User: What surface does this nanobody cover on its target, small ribosomal subunit protein bS6 from Trichormus variabilis?

Target: MSTVYETLYILRPDLTDEQVELAIAKYQNLLQEQGATDIEVQNRGKRRLAYEIKKQRDGFYVQFNYNAPGKAIAILERAMRLSEEVIRYLTVKQEVTKEKEDKVAVTA

Starting nanobody: QLQLVESGGGLVQAGGSLRLSCTASGSVYMAGWFRQGPGKEREFVAYIGLKNGNAYYADSVKGRFTISRDNAKNTLYLQMNSLKSEDTAVYYCAALESVFDLDFVWGKGTRVTVSS

Backbone model:
């Protein structure tokens, strides 16, 4: 069964726009190879403030929202950890079931 | 050292079809096609994951272009149907050897001209 995740990551500020798009594409492809679906990509651009980050860092901020099996997260984060271009990453499991009662009524 | 060789470009009338080929000399993680029209910036056309075969397309070519691969021949293809004059460009094959690479390896390009 898959779970909804959000991964926010920061790319080095010295990358070209082409290199940023390449990074997005290759990590998206990695997730899809691992069974991720419904991948939404937000390229937040350079020097944008991240929500609730204690220490601001310069860089290209990218957000993925997706469904995936848990093993996909480990594989993605390992690739990012070993990369030369990803400065920082954080994956958060999403709590999306607060309207579960409404879902049951619709399917009945 | 990965090398990419494109072929299949040429002159074609609007509404026609062409198939581009790109042969890689080594292992490829992800590959695709980019194009650069006269006086324009290079733009994404399509890419394909070599392990899973999932294809991704620019909106301008969806439904008209199909990217595919033959892993045994280490070759990817771009089938271009219903060609329009705005598809006129030099088409570049581009590939990554691994997920850890930040830069594409680029081919030399193959010219496609679509006449009205």
């Amino acid at each position: 069964m898959s779970t909804v995740y959000e991964t926010l990551y920061i790319l080095r500020p010295d990358l070209t726009d082409e290199q940023v798009e390449l990074a997005i594409a290759k990590y998206q492809n990695l997730l899809q190879e691992q069974g991720a679906t419904d991948i939404e990509v937000q390229n937040r651009g350079k020097r944008r403030l991240a929500y609730e980050i204690k220490k601001q860092r310069d860089g290209f901020y990218v957000q993925f929202n997706y469904n995936a099996p848990g093993k996909a997260i480990a594989i993605l984060e390992r690739a990012m950890r070993l990369s030369e271009e990803v400065i920082r990453y954080l994956t958060v499991k999403q709590e999306v079931t607060k309207e579960k009662e409404d879902k049951v009524a619709v399917t009945a | 050292q990965l090398q990419l060789v494109e072929s299949g470009g040429g002159l074609v009338q609007a509404g026609g079809s062409l198939r581009l080929s790109c042969t890689a000399s080594g292992s490829v993680y992800m590959a695709g096609w980019f194009r650069q029209g006269p006086g324009k910036e290079r733009e994404f056309v399509a890419y394909i994951g070599l392990k899973n075969g999932n294809a991704y397309y620019a909106d301008s070519v969806k439904g008209r272009f199909t990217i595919s691969r033959d892993n045994a021949k280490n070759t990817l293809y771009l089938q271009m149907n219903s060609l329009k004059s705005e598809d006129t460009a030099v088409y570049y094959c581009a590939a990554l050897e691994s997920v850890f690479d930040l830069d594409f390896v680029w081919g030399k390009g193959t010219r496609v001209t679509v006449s009205s």

Model: It mainly covers an exposed helix running from Glu18 to Glu33, plus Ala79 and Leu82 on another helix and the loop residues Leu15 and Glu85. All structures and binding effects here are computed, not measured. Numbering is sequential along each chain, without an antibody scheme. Each variant is compared with the template, the best design so far.

User: How does the Y47L variant fare against the starting design?

Model: It is predicted to fare far better. Tyr47, at the start of CDR2, rests on target Ala25, whereas leucine only grazes Ala25 and Leu22. Binder Phe34, Tyr56 and Val99 gain packing on target Leu22, Asn29 and Lys26 respectively, though binder Leu96 leaves Leu22. Removing the bulky ring may let the surrounding surface fit better. This becomes the template.

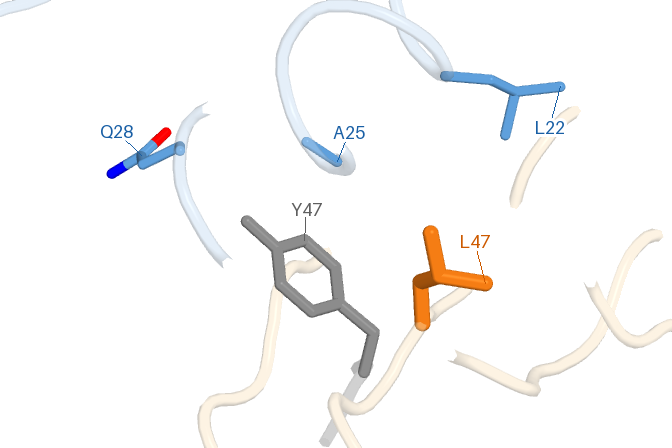
Y47L beside target Leu22, Ala25 and Gln28, with the old side chain gray, the new one orange and target residues blue. In every panel, a dashed line is a polar contact in that particular model; the text follows the consensus of the predictions, so the two can differ.

User: Up, down or flat: binding after F104P?

Model: Up, in the prediction. Both residues meet target Leu22 from CDR3, but with proline, binder Leu47 and Leu96 also settle against it, and Phe44 reaches target Glu21. Binder Val99 loses target Ala79. A compact, rigid residue probably lets its neighbours approach the helix. The substitution is kept.

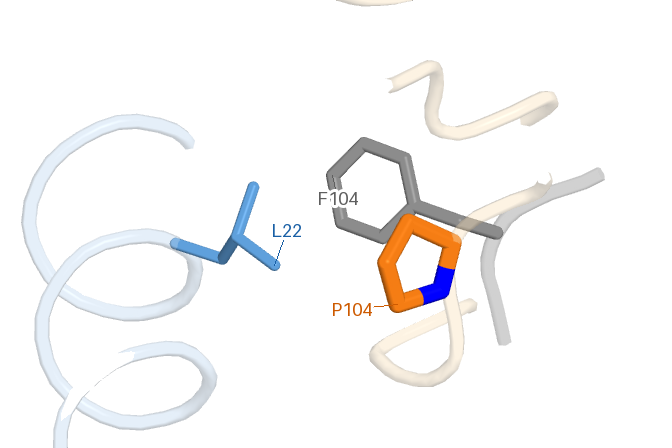
F104P beside target Leu22.

User: Does K51Y show enhanced affinity over the template?

Model: No, predicted affinity is diminished. Lys51 in CDR2 lies against target Glu33, which tyrosine hardly reaches. Losing a positive charge near that acid may outweigh new hydrogen bonds elsewhere, to target Asn29 and Gln19. Lysine stays.

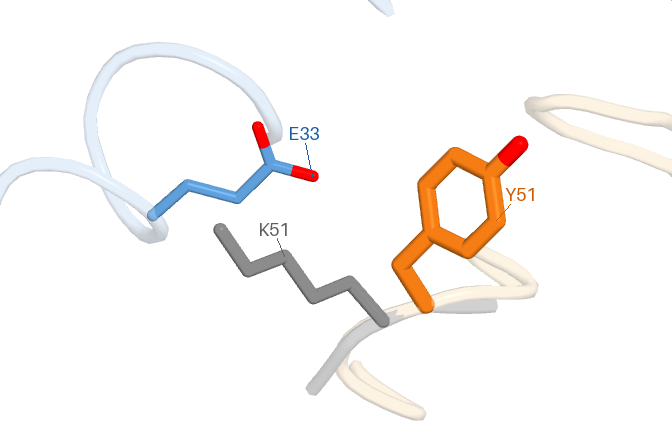
K51Y beside target Glu33.

User: Give a verdict on M30L: tighter, looser or the same?

Model: Tighter, as modelled. Met30 in CDR1 contacts target Ala25, Lys26 and Asn29, and leucine keeps Ala25 and Lys26. The contacts alone don't explain the gain, though leucine may fill the space with less flexibility to lose. M30L joins the template.

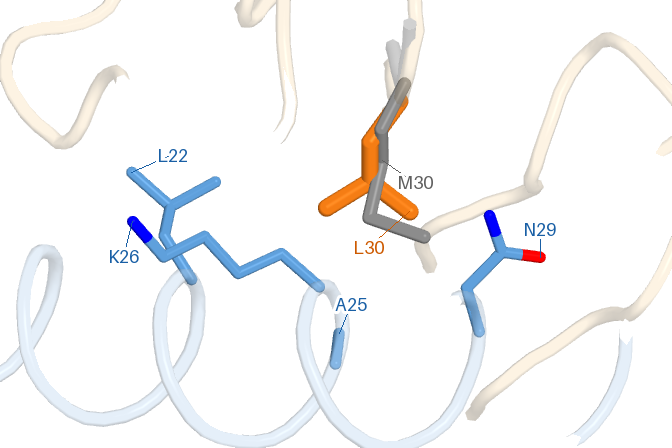
M30L among target Leu22, Ala25, Lys26 and Asn29.

User: Does Y56D leave binding intact?

Model: No, it severely impairs predicted binding. Binder Tyr56 spreads across target Ala25, Gln28, Asn29 and Gln32, hydrogen bonding to Asn29 and Gln32. Aspartate, apparently too short to span this patch, makes no lasting contact. New hydrogen bonds from binder Asn52 and Asn54 don't compensate, so tyrosine stays.

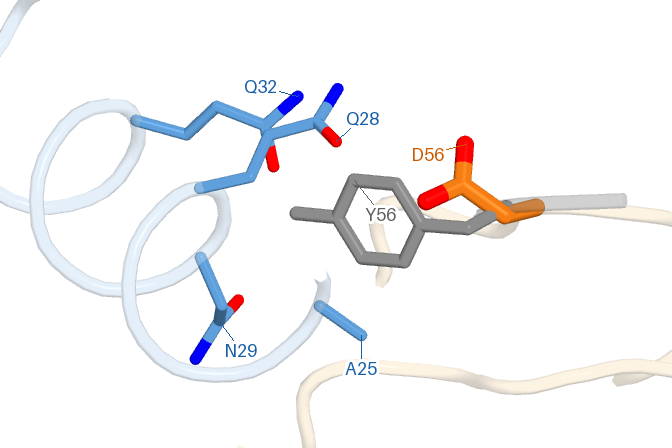
Y56D facing target Ala25, Gln28, Asn29 and Gln32.

User: Does F100M still hold onto the target as well as before?

Model: Yes, it is expected to hold about as well. Either side chain reaches from CDR3 to target Ala79 and Leu82, suggesting this hydrophobic patch needs no aromatic ring. The template is unchanged.

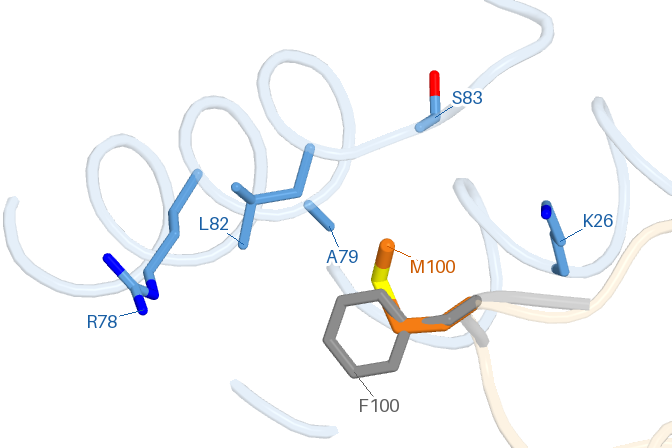
F100M near target Arg78, Ala79 and Leu82.

User: How does L30V fare compared with the template?

Model: Worse, by prediction. Valine keeps target Lys26 but trades Ala25 for Asn29. Neighbouring binder Tyr29 loses its hydrogen bond to the Lys26 backbone and engages target Glu33, while binder Leu102 leaves target Leu22. The shorter, beta-branched side chain may shift how CDR1 sits. Leucine stays.

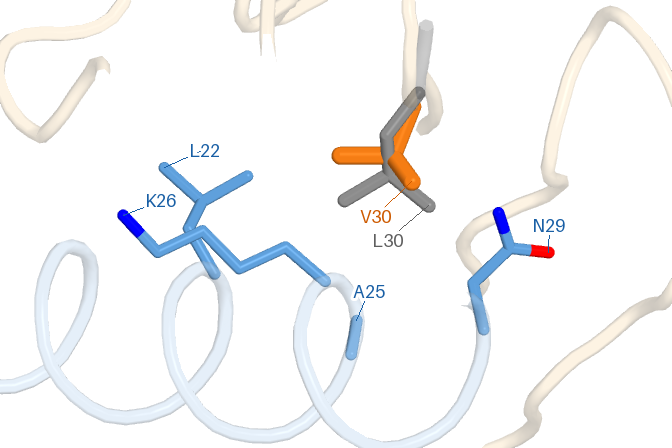
L30V among target Leu22, Ala25, Lys26 and Asn29.

User: Is binding up, down or flat after L102K?

Model: Flat, as computed. Leu102 in CDR3 touches target Leu15, Gln19, Leu22, Ala23, Lys26 and Glu85, whereas lysine lies against Glu84 and Glu85. Charge attraction may offset the lost packing. The template keeps leucine.

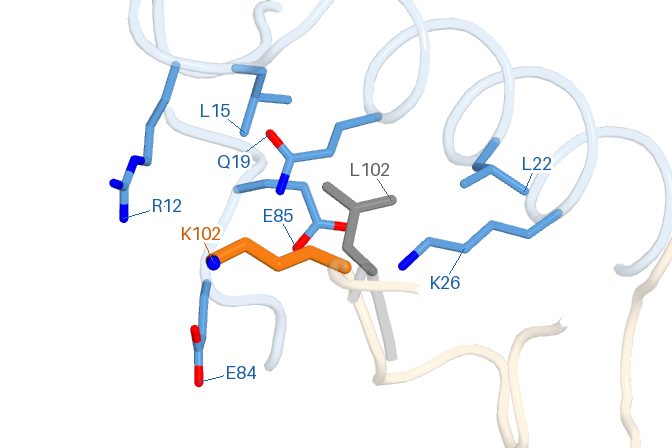
L102K near target Leu15, Gln19, Leu22, Glu84 and Glu85.

User: Does F100L enhance affinity?

Model: No, predicted affinity is comparable. Leucine retains target Ala79 but falls short of Leu82, so that contact seems to contribute little. Phenylalanine stays.

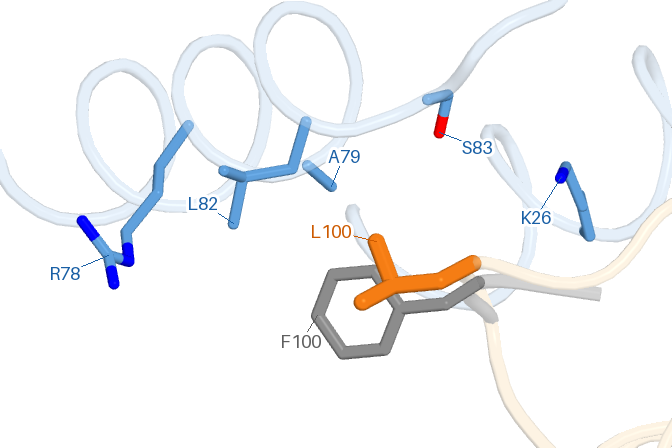
F100L near target Arg78, Ala79 and Leu82.

User: What is the verdict on Y29I: tighter, looser or the same?

Model: About the same, in the model. Binder Tyr29 lies against target Lys26 and Asn29, hydrogen bonding to Asn29 and the backbone of target Lys26 and Leu30. Isoleucine only brushes Lys26 and Asn29, and binder Val99 loses target Tyr27. A new hydrogen bond from binder Leu102's backbone to target Gln19 may compensate. Tyrosine is retained.

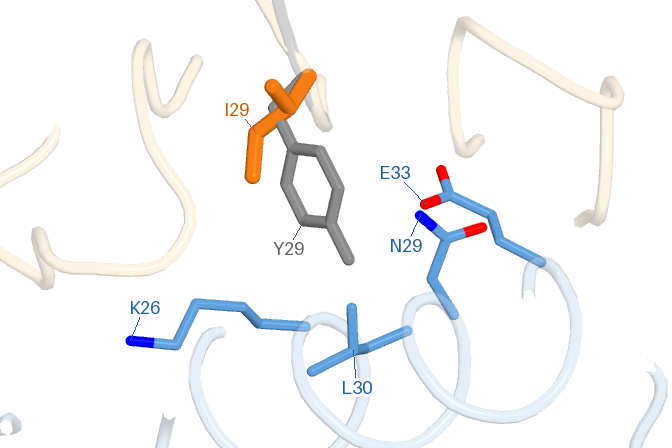
Y29I beside target Lys26, Asn29, Leu30 and Glu33.

User: Does N54T leave binding intact?

Model: Yes, predicted binding is essentially untouched. This CDR2 position still rests on target Gln32, and its hydrogen bond moves there from Asn29. Binder Asn52 also bonds to Gln32 while Tyr56 stops doing so, and packing on target Ala25 thins. The exchanges appear to balance, and asparagine stays.

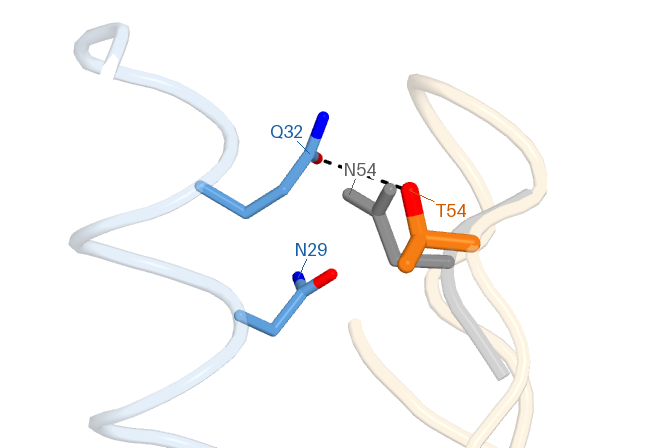
N54T beside target Asn29 and Gln32.

User: Does D101L hold on as well as the template?

Model: Yes, just as well in the prediction. Binder Asp101 hydrogen bonds to target Lys26 through its backbone, which leucine also supplies. The template stands.

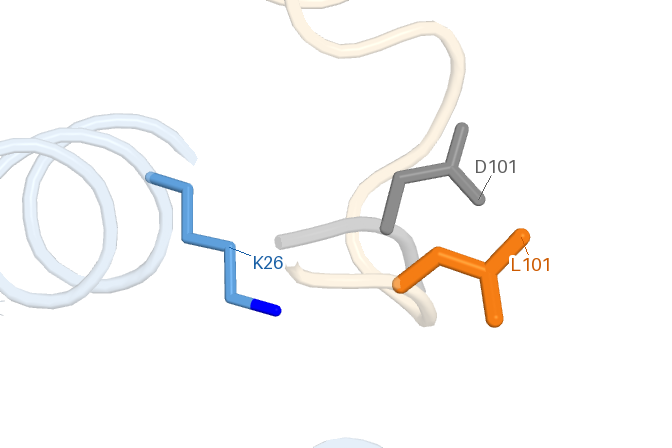
D101L beside target Lys26.

User: And how does D101T fare?

Model: About equally, as modelled. The backbone bond to target Lys26 persists, and binder Leu102 adds one to target Gln19. Acidic, hydrophobic and polar residues all serve here, so the side chain seems unimportant. Aspartate stays.

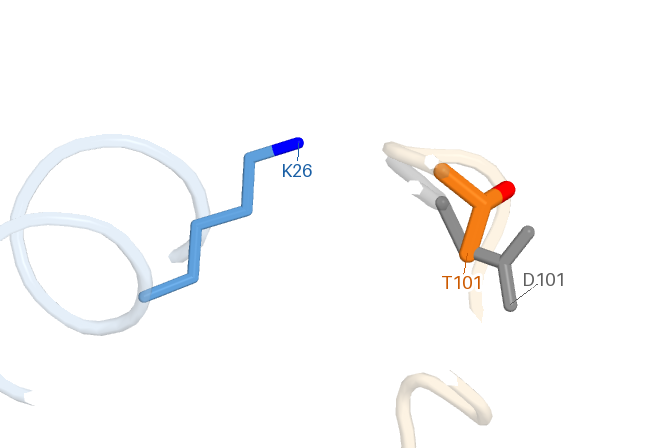
D101T beside target Lys26.

User: Up, down or flat after Y29Q?

Model: Predicted binding is down. Glutamine loses tyrosine's hydrogen bonds and only skims target Asn29 and Glu33, while binder Val99 loses target Tyr27. Isoleucine tolerates similar losses, so the difference may lie in its hydrophobicity or the accompanying bond to target Gln19. Tyrosine stays.

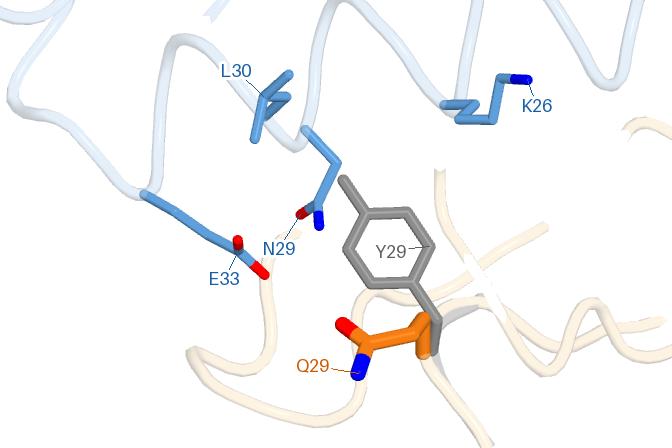
Y29Q beside target Lys26, Asn29, Leu30 and Glu33.

User: Does P104Y show enhanced affinity?

Model: No, computed affinity is greatly diminished. Tyrosine still meets target Leu22, but binder Leu47 and Tyr56 both lose target Ala25. As phenylalanine also trails proline, a large ring here may prop the binder away from the helix, or the loop may need proline's rigidity. Proline remains.

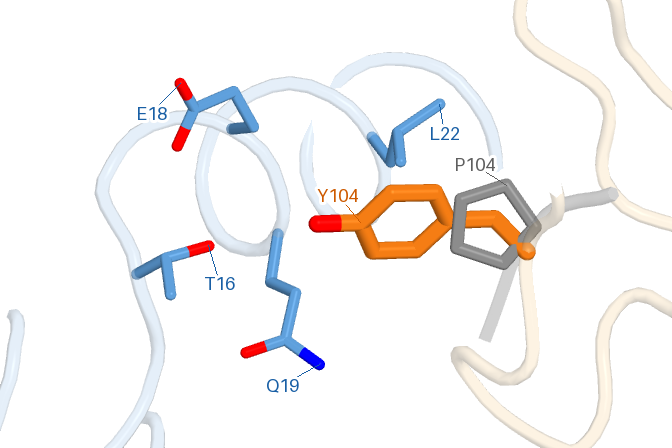
P104Y near target Thr16, Glu18, Gln19 and Leu22.

User: Tighter, looser or the same with L30K?

Model: Far looser, by prediction. Binder Leu30 nestles against target Ala25 and Lys26, but the lysine variant cannot be placed reliably, so its contacts are unknown. Burying a positive charge beside Lys26 is a plausible cause. Leucine stays.

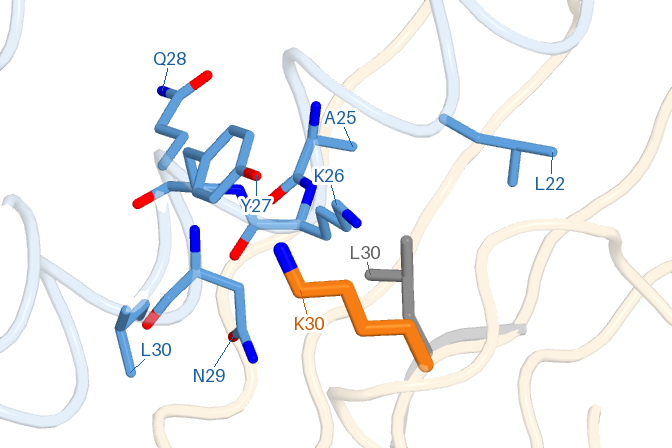
L30K laid onto the template's pose, near target Leu22, Ala25, Lys26 and Asn29.

User: Does L96Q leave binding intact?

Model: No, it impairs modelled binding. Leu96 in CDR3 presses against target Leu22 and Lys26, which glutamine scarcely touches, and binder Leu102 loses target Leu22 and Ala23. A polar amide probably suits this greasy spot poorly. The substitution is dropped.

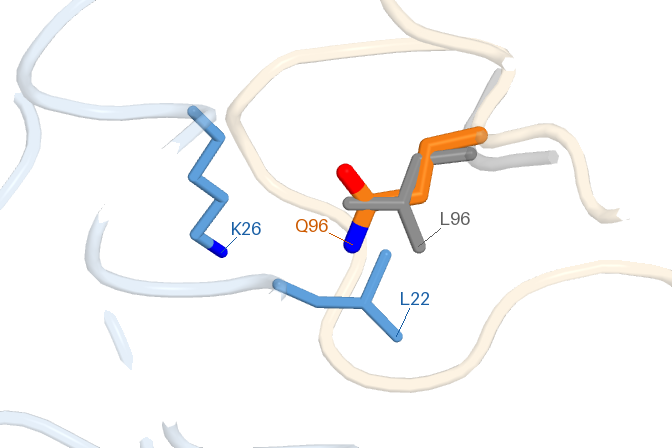
L96Q beside target Leu22 and Lys26.

User: Which design is best overall?

Model: The template carrying Y47L, F104P and M30L, which has a confidently modelled interface and is predicted to bind far better than the start.

Final nanobody: QLQLVESGGGLVQAGGSLRLSCTASGSVYLAGWFRQGPGKEREFVALIGLKNGNAYYADSVKGRFTISRDNAKNTLYLQMNSLKSEDTAVYYCAALESVFDLDPVWGKGTRVTVSS

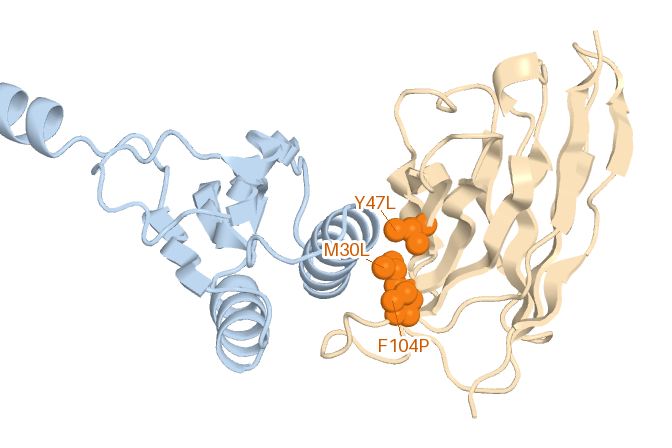
The final complex, with the target pale blue, the binder pale orange and the M30L, Y47L and F104P side chains as orange spheres.

User: What does this target want from a binder?

Model: The predictions favor moderately sized hydrophobic side chains around target Leu22, Ala25 and Lys26: leucine at binder positions 30, 47 and 96, and proline at 104. Farther along the helix, they favor binder Tyr56 across target Asn29 and Gln32, Lys51 near target Glu33, and tyrosine or isoleucine at binder position 29. The CDR3 backbone hydrogen bonds to target Lys26, while binder positions 54, 100, 101 and 102 tolerate the substitutions tried.

On the binder, they disfavor aromatic rings at 47 and 104, lysine or valine at 30, aspartate at 56, tyrosine at 51, and glutamine at 29 or 96.